# Antibody Fv variants against an SCP2 domain-containing protein

The target is an SCP2 domain-containing protein from Candidatus Marsarchaeota group 2, or possibly one domain of it.

Target sequence: MAVFPSPEWLDNYVEALNSDPEFSRSTKGWVWVILFIVEEDGSKHSPGFLIEIADGVCRGHKYYVDAGSVNSPYRIWGPRQAWLDLIQGRIDPTKALGQGRIHVSANQATLGRFVETAKTLLSCLAAVQSDT

Starting Fv sequence: VH: QLQLQESGPGLVKPSETLTLTCTVSGGSISRALDFWVWIRQPPGKGLEWIGHIHYRGNTHYNPSLKSRVTVSVDTSKNQFSLKLNSVAATDTALYYCARDRTTTSLNGMNIWGQGTLVTVSS VL: QSALTQPASVSGSPGQSITISCTGTSSDIGGTDYVSWYQQHPGKAPELMIYKVSNRPSGVSDRFSGSKSGNTASLTISGLQAEDEADYYCSSLKGALVYVFGGGTKLTVL

A model of the two together, with the target as the first chain:
Amino acid sequence: MAVFPSPEWLDNYVEALNSDPEFSRSTKGWVWVILFIVEEDGSKHSPGFLIEIADGVCRGHKYYVDAGSVNSPYRIWGPRQAWLDLIQGRIDPTKALGQGRIHVSANQATLGRFVETAKTLLSCLAAVQSDT
Amino acid sequence: QLQLQESGPGLVKPSETLTLTCTVSGGSISRALDFWVWIRQPPGKGLEWIGHIHYRGNTHYNPSLKSRVTVSVDTSKNQFSLKLNSVAATDTALYYCARDRTTTSLNGMNIWGQGTLVTVSS
Amino acid sequence: QSALTQPASVSGSPGQSITISCTGTSSDIGGTDYVSWYQQHPGKAPELMIYKVSNRPSGVSDRFSGSKSGNTASLTISGLQAEDEADYYCSSLKGALVYVFGGGTKLTVL
């Protein structure tokens, strides 16, 4: 069980993604570089992590103590509590996005595909044993 | 301890198909953060990445070899294999298999087989 | 396949430091943290010495260090020893899909 968010937690999350047939199916044929940002109240730095998806698998990942300096065209972000609610299964990804608790950013041409990819990525959070 | 062992023919005739197998022992091939890799090294020359496979079947190949190469995995035998079609003398090389692991604390081909020499000759 | 550019050879005397360069582009060196270095002694399989630009796997001497500036990665070996005489290869994960290797550098210890 790893503290959310942390490098060890990120390793476990990527293990969950690469073990999930739906992740493989939904990302096949695509290359995504996605920045996740965990916004923290009262902190000058938000931790985050970058994942690199290539043709149905996550091929690389990196943890950042401060995600604010990381440039990526694809982003998923929200307050720490929203991430914890997804991890603990208290809210599903569609509701988290629809209620504006989790946000996505992509260019206009790929936004619809990215929203579907984000739902898949967020659904895997509940499979990760997390110390909150 | 995880170990990798290449096996297959040492001599292949031109235009035939080279088939090599890598047997994984002391651990499982079915690992979500691992990629199983083929690399070759012509005599006296540098390393060339051929391609890799994830245990779920996802593959990526060196673009210069993609039209001739197939990598496959058999999780029930804890093995993965290389097929290289239409071989020529320039395919003569020492062939390695390796485990490529990616975590936040490790990235790269950190376990290699001992290599097997394949000569393409008439 | 696309080569990362390394010098063909470098040399140094015991106890000194040497640096081996690996030059690519923004897509294979400058824009990625997935740069690795391998050591290969004659007749042996390569061994991972450095990963993610500057990190050492367990068991690798702290005499080996890595860095990156712009599109050039560097391997530095301090306190050079006779057993460091080997071939050295850099590699990177290009576009999240494929690895590329440099052409290799023969290190001679004089």
């Amino acid at each position: 069980m790893a503290v959310f968010p942390s490098p060890e937690w990120l390793d476990n999350y990527v293990e969950a993604l690469n073990s999930d047939p739906e992740f493989s199916r939904s990302t096949k044929g695509w290359v995504w570089v996605i920045l996740f940002i965990v916004e923290e109240d009262g902190s000058k730095h938000s931790p985050g992590f970058l994942i690199e998806i290539a043709d149905g698998v996550c091929r690389g990942h990196k943890y950042y103590v401060d995600a604010g300096s990381v440039n990526s065209p694809y982003r998923i972000w929200g307050p720490r509590q929203a991430w914890l609610d997804l991890i603990q299964g208290r809210i599903d990804p569609t509701k988290a996005l629809g209620q504006g608790r989790i946000h996505v950013s992509a260019n206009q041409a790929t936004l619809g595909r990215f929203v579907e990819t984000a739902k898949t990525l967020l659904s895997c959070l509940a499979a990760v044993q997390s110390d909150t | 301890q995880l170990q990798l062992q290449e096996s297959g023919p040492g001599l292949v005739k031109p235009s035939e198909t080279l088939t090599l197998t890598c047997t994984v022992s002391g651990g499982s091939i079915s690992r979500a953060l691992d990629f199983w890799v083929w690399i070759r090294q012509p005599p006296g020359k540098g390393l060339e990445w051929i391609g890799h496979i994830h245990y779920r079947g996802n593959t990526h190949y060196n673009p210069s070899l993609k039209s001739r190469v197939t990598v496959s995995v058999d999780t029930s035998k804890n093995q993965f294999s290389l097929k290289l079609n239409s071989v020529a003398a320039t395919d003569t090389a020492l062939y390695y298999c390796a485990r490529d692991r990616t975590t936040t604390s490790l990235n790269g081909m950190n376990i290699w087989g001992q290599g097997t020499l394949v000569t393409v000759s008439s | 396949q696309s080569a990362l550019t390394q010098p063909a050879s470098v040399s140094g005397s015991p106890g000194q430091s040497i640096t081996i360069s690996c030059t690519g582009t923004s897509s294979d060196i400058g824009g990625t943290d997935y740069v690795s270095w391998y050591q290969q002694h004659p007749g042996k399989a390569p061994e991972l010495m450095i990963y993610k630009v500057s990190n050492r796997p367990s068991g690798v001497s702290d005499r080996f260090s890595g860095s990156k500036s712009g599109n050039t990665a560097s391997l530095t070996i301090s306190g050079l020893q006779a057993e460091d005489e080997a071939d050295y290869y850099c590699s990177s994960l290009k576009g999240a899909l494929v690895y590329v290797f440099g052409g290799g550098t023969k290190l001679t210890v004089l």

The site spans a helical face, including target Asp11, Val14, Glu15 and Asn18, and neighboring strands carrying target Glu52, Val57, Arg59, His61 and Lys62. Antibody residues are labeled heavy or light, and numbering runs sequentially along each chain rather than following an antibody scheme.

All structures and binding effects are computed, and none has been tested experimentally. Each variant is compared with the parent sequence, meaning the best design up to that point.

## 1. Heavy A32K + heavy T103K

Relative to the parent sequence, predicted binding deteriorates sharply with heavy A32K + heavy T103K. Heavy Ala32 rests against target Glu15 and Asn18, with a backbone hydrogen bond to the latter, while heavy Thr103 meets target Asp11. The variant has no reliable pose. Long lysines may crowd the helix despite its acidic residues, but neither swap is isolated.

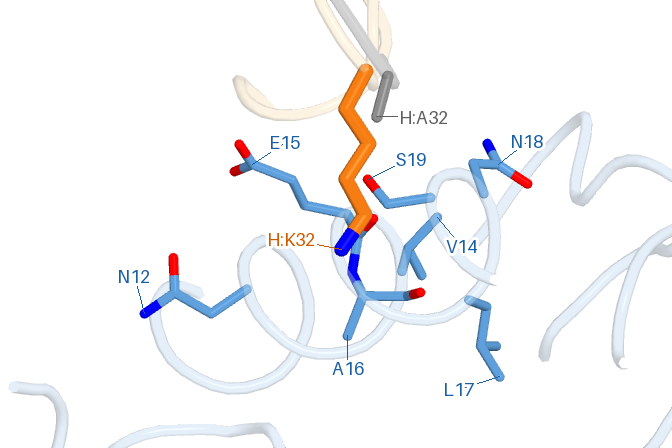
Heavy A32K is overlaid on the parent pose near target Glu15 and Asn18, with the old side chain gray, the new one orange and target residues blue. In every panel, a dashed line is a polar contact in that particular model; the text goes by what most predictions agree on, which may be fewer bonds.

## 2. Light Y34N + light L93D

For this binder, light Y34N + light L93D is predicted to hinder binding severely. Light Tyr34 lies against target Gly60 and hydrogen-bonds to the backbone of target His61, while light Leu93 contacts target Arg59. Both replacements offer less nonpolar surface to the strands, a possible cause that cannot be checked without a dependable model of the complex.

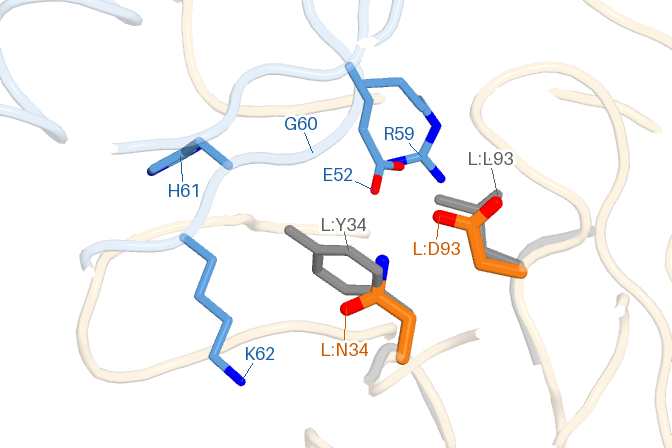
Light Y34N + light L93D is overlaid on the parent pose near target Arg59, Gly60 and His61.

## 3. Heavy N58L + heavy T103A

The verdict on heavy N58L + heavy T103A is greatly reduced predicted binding. Heavy Asn58 hydrogen-bonds to the backbone of target Asp55 and leans on target Val57. A leucine side chain cannot make that bond, and alanine at heavy 103 offers less surface to target Asp11. Either could matter, as the variant's placement is uncertain.

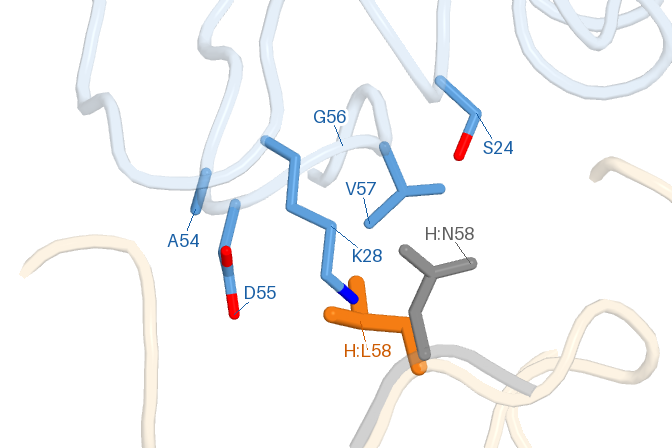
Heavy N58L is shown with target Asp55 and Val57.

## 4. Heavy H60Q + heavy D100E

Heavy H60Q + heavy D100E comes out as a predicted gain. Heavy His60 grazes target Ala54, Asp55 and Val57, whereas glutamine grazes only Asp55. Heavy Glu100 keeps the salt bridge to target Arg59, although heavy Thr102 loses its hydrogen bond to that arginine and light Leu97 loses its packing against target Ala54.

Glutamate's extra methylene may give the salt bridge a better reach, but the credit cannot be divided between the swaps. Both are carried into the new parent sequence.

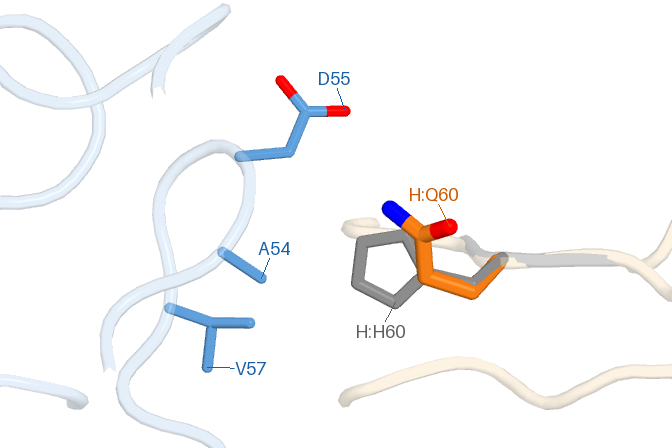
Heavy H60Q is shown with target Ala54, Asp55 and Val57.

## 5. Heavy A32G + heavy T104S

With heavy A32G + heavy T104S, predicted binding suffers. Heavy Gly32 keeps the backbone hydrogen bond to target Asn18 but loses alanine's packing. Heavy Ser104 likewise keeps the hydrogen bonds to target Asp11 and the contact with target Pro7, but no longer fits closely against Asp11.

Heavy Tyr55, Asn58 and Gln60 gain hydrogen bonds, while light Asp33 loses its packing against target Lys62. Each swap removes a methyl group, which suggests that close fit matters more here than the added bonds.

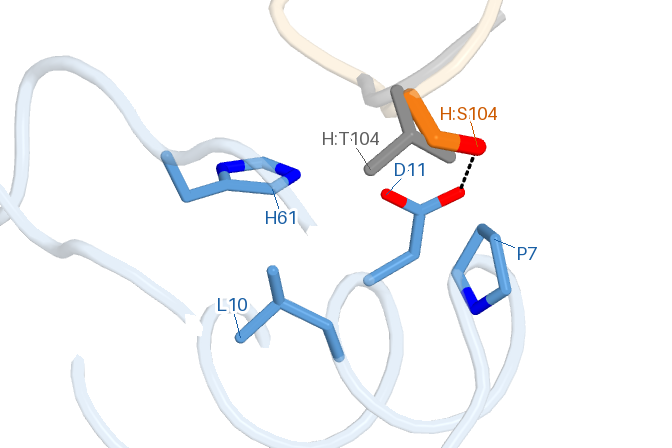
Heavy T104S is shown with target Pro7, Leu10 and Asp11.

## 6. Heavy E100S

Following heavy E100S, the antibody is expected to bind far more weakly. The salt bridge to target Arg59 disappears, and the short, neutral serine finds no stable partner. Heavy His52 and light Asp33 also lose packing, and new hydrogen bonds elsewhere do not compensate. This single swap points to the value of an acid opposite target Arg59.

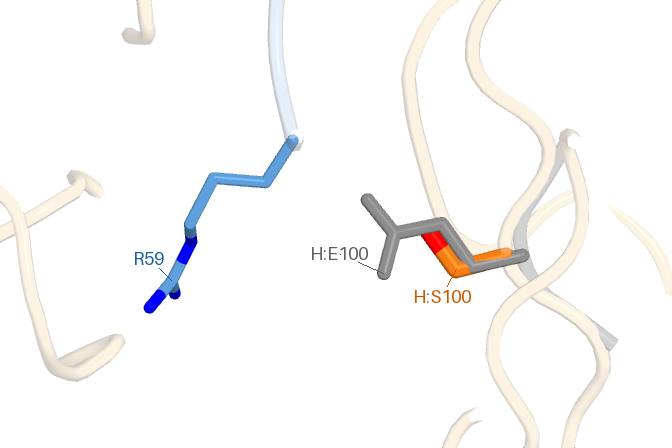
Heavy E100S is shown with target Arg59.

## 7. Heavy Q60M

Relative to the parent sequence, predicted binding persists about unchanged with heavy Q60M. Glutamine only brushes target Asp55, and methionine only brushes target Ala54. The position appears peripheral enough in this setting to accept either a polar or a nonpolar side chain. The parent sequence keeps glutamine.

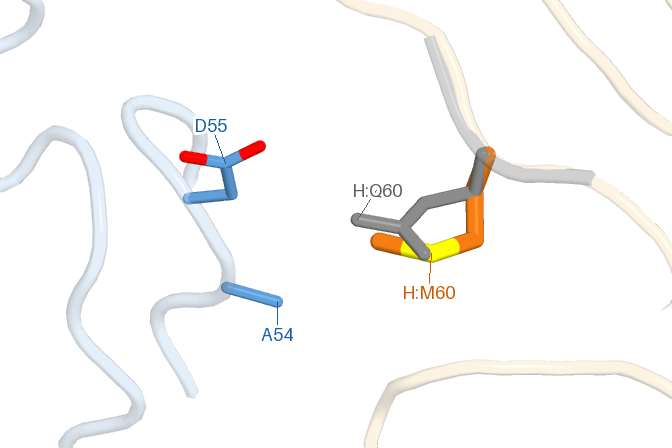
Heavy Q60M is shown with target Ala54 and Asp55.

## 8. Heavy L33K

For this binder, heavy L33K greatly hinders predicted binding. Heavy Leu33 sits against target Val14 and Glu15, while the lysine variant yields no trustworthy pose. A branched hydrocarbon probably covers the valine better than a charged side chain can, even with a glutamate nearby.

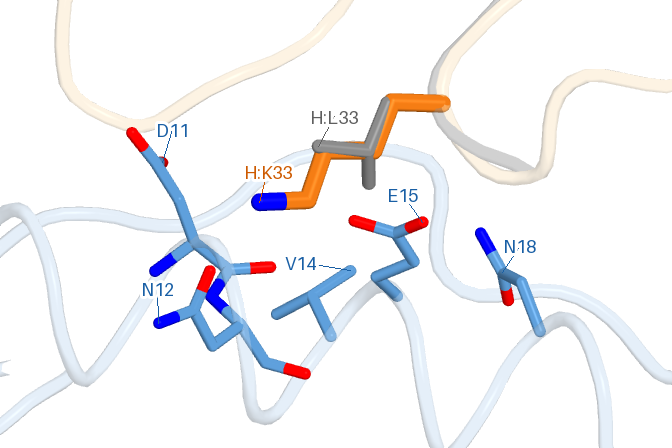
Heavy L33K is overlaid on the parent pose near target Asp11, Val14 and Glu15.

## 9. Heavy A32S

The verdict on heavy A32S is reduced predicted binding. Serine retains alanine's contacts and adds hydrogen bonds to target Ser19 and the backbone of target Glu15. Elsewhere, light Asp33 loses its packing against target Lys62. The local contacts do not explain the decline, though removing water from the hydroxyl may cost more than the new bonds return.

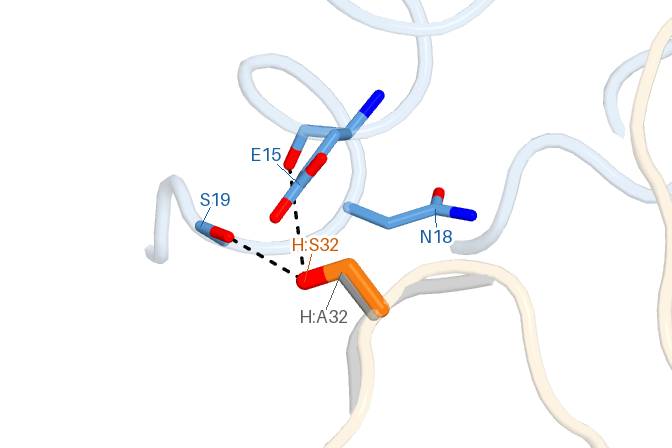
Heavy A32S is shown with target Glu15, Asn18 and Ser19.

## 10. Light A96L

Light A96L registers a predicted gain. Light Ala96 only skims target Glu52, Ala54 and Arg59, whereas leucine settles against Glu52. Light Tyr34 gains a hydrogen bond to that glutamate and contact with target Lys62, and heavy Gln60 now hydrogen-bonds to target Asp55. The larger side chain plausibly fills spare room and steadies the antibody on the strands. The swap joins the parent sequence.

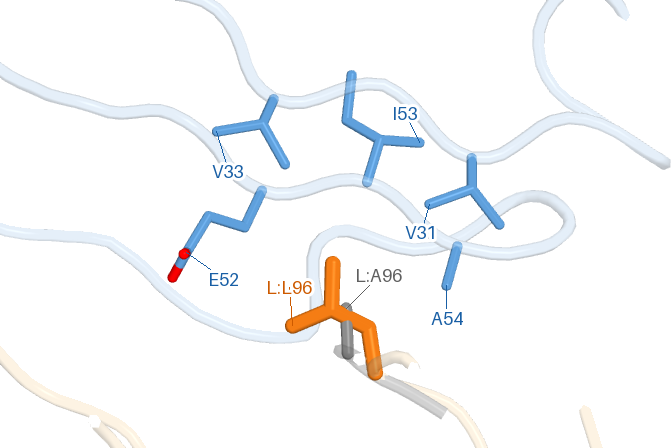
Light A96L is shown with target Val31, Val33, Glu52 and Ala54.

## 11. Heavy A32H + light Y99W

In the case of heavy A32H + light Y99W, predicted binding suffers badly. Heavy Ala32 fits closely against the target helix, while light Tyr99 has only marginal contact with target Arg59. Both swaps add bulk, and the variant cannot be placed reliably. Crowding at heavy 32 would fit the earlier lysine variant, but the tryptophan could also be responsible.

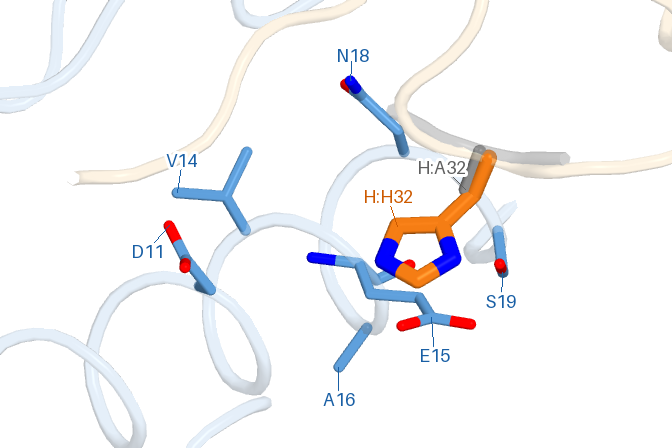
Heavy A32H is overlaid on the parent pose near target Glu15 and Asn18.

## 12. Light D33Q

Following light D33Q, the antibody is predicted to bind much more weakly. Light Asp33 lies against target Lys62 and forms a salt bridge with it. No convincing complex emerges with glutamine, which is longer and neutral, so the missing charge pair is a likely cause.

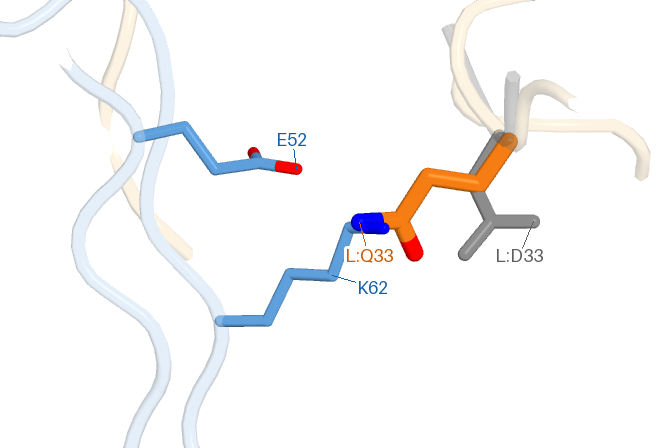
Light D33Q is overlaid on the parent pose near target Glu52 and Lys62.

## 13. Light Y34Q

Relative to the parent sequence, computed binding deteriorates steeply with light Y34Q. Light Tyr34 rests on target Glu52 and Lys62 and hydrogen-bonds to target Glu52 and the His61 backbone. The variant's pose is unresolved. Like the asparagine tried earlier, glutamine can form hydrogen bonds but probably cannot replace the ring's reach and flat surface.

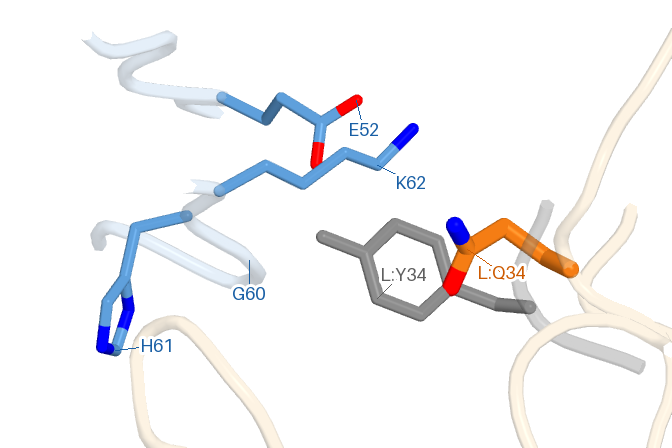
Light Y34Q is overlaid on the parent pose near target Glu52, His61 and Lys62.

## 14. Heavy Q60N + light K52T

For this binder, heavy Q60N + light K52T strongly hinders modeled binding. Heavy Gln60 hydrogen-bonds to target Asp55, and light Lys52 to the backbone of target His61. The variant adopts a different pose without either bond, in which heavy Asn60 grazes target Lys62 and light Thr52 grazes target Asn107. The shorter side chains may fail to reach the original partners, though their separate effects are unknown.

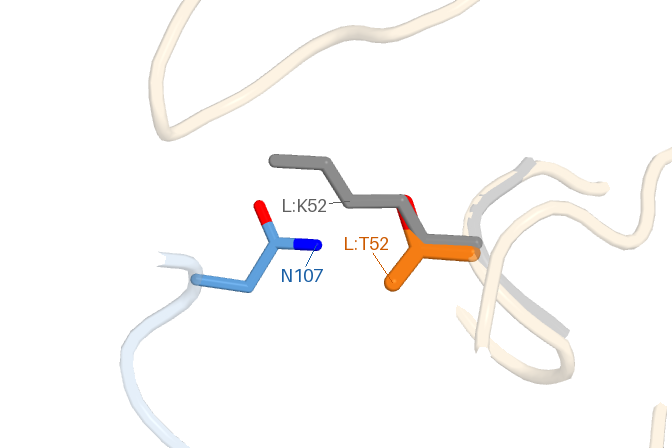
Light K52T is shown near target Asn107, with the parent antibody overlaid on the variant's pose.

## The best design and what the target wants

The best design carries heavy H60Q + heavy D100E + light A96L. Its predicted binding is far better than that of the starting Fv, and its interface is modeled with confidence.

Final Fv sequence: VH: QLQLQESGPGLVKPSETLTLTCTVSGGSISRALDFWVWIRQPPGKGLEWIGHIHYRGNTQYNPSLKSRVTVSVDTSKNQFSLKLNSVAATDTALYYCARERTTTSLNGMNIWGQGTLVTVSS VL: QSALTQPASVSGSPGQSITISCTGTSSDIGGTDYVSWYQQHPGKAPELMIYKVSNRPSGVSDRFSGSKSGNTASLTISGLQAEDEADYYCSSLKGLLVYVFGGGTKLTVL

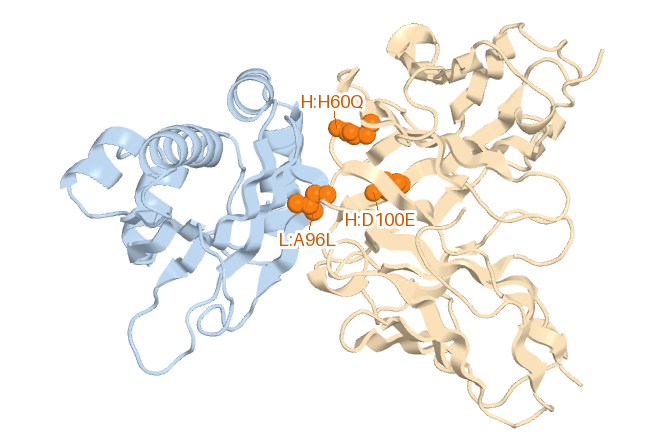
The whole final complex is shown with the target pale blue, the antibody pale orange and the side chains that differ from the start as orange spheres.

On the target helix, the predictions favor close packing: a small alanine at heavy 32 against Glu15 and Asn18, and a nonpolar leucine at heavy 33 over Val14. Heavy Thr103 and Thr104 meet target Asp11, although the support for them comes only from paired swaps.

On the strands, the predictions favor acids opposite the basic residues, with heavy Glu100 facing target Arg59 and light Asp33 facing target Lys62. Around target Glu52, they favor tyrosine's ring and hydroxyl at light 34 and leucine's bulk at light 96. Heavy Asn58, light Lys52 and light Leu93 also look worth keeping, again on paired evidence, while heavy 60 tolerates methionine in the setting tried.

The predictions argue against neutralizing either acid, replacing light Tyr34 with an amide side chain, or adding lysine at heavy 33 merely because the helix is acidic. Extra hydrogen bonds alone are a poor guide, since several variants gain them and still have weaker predicted binding.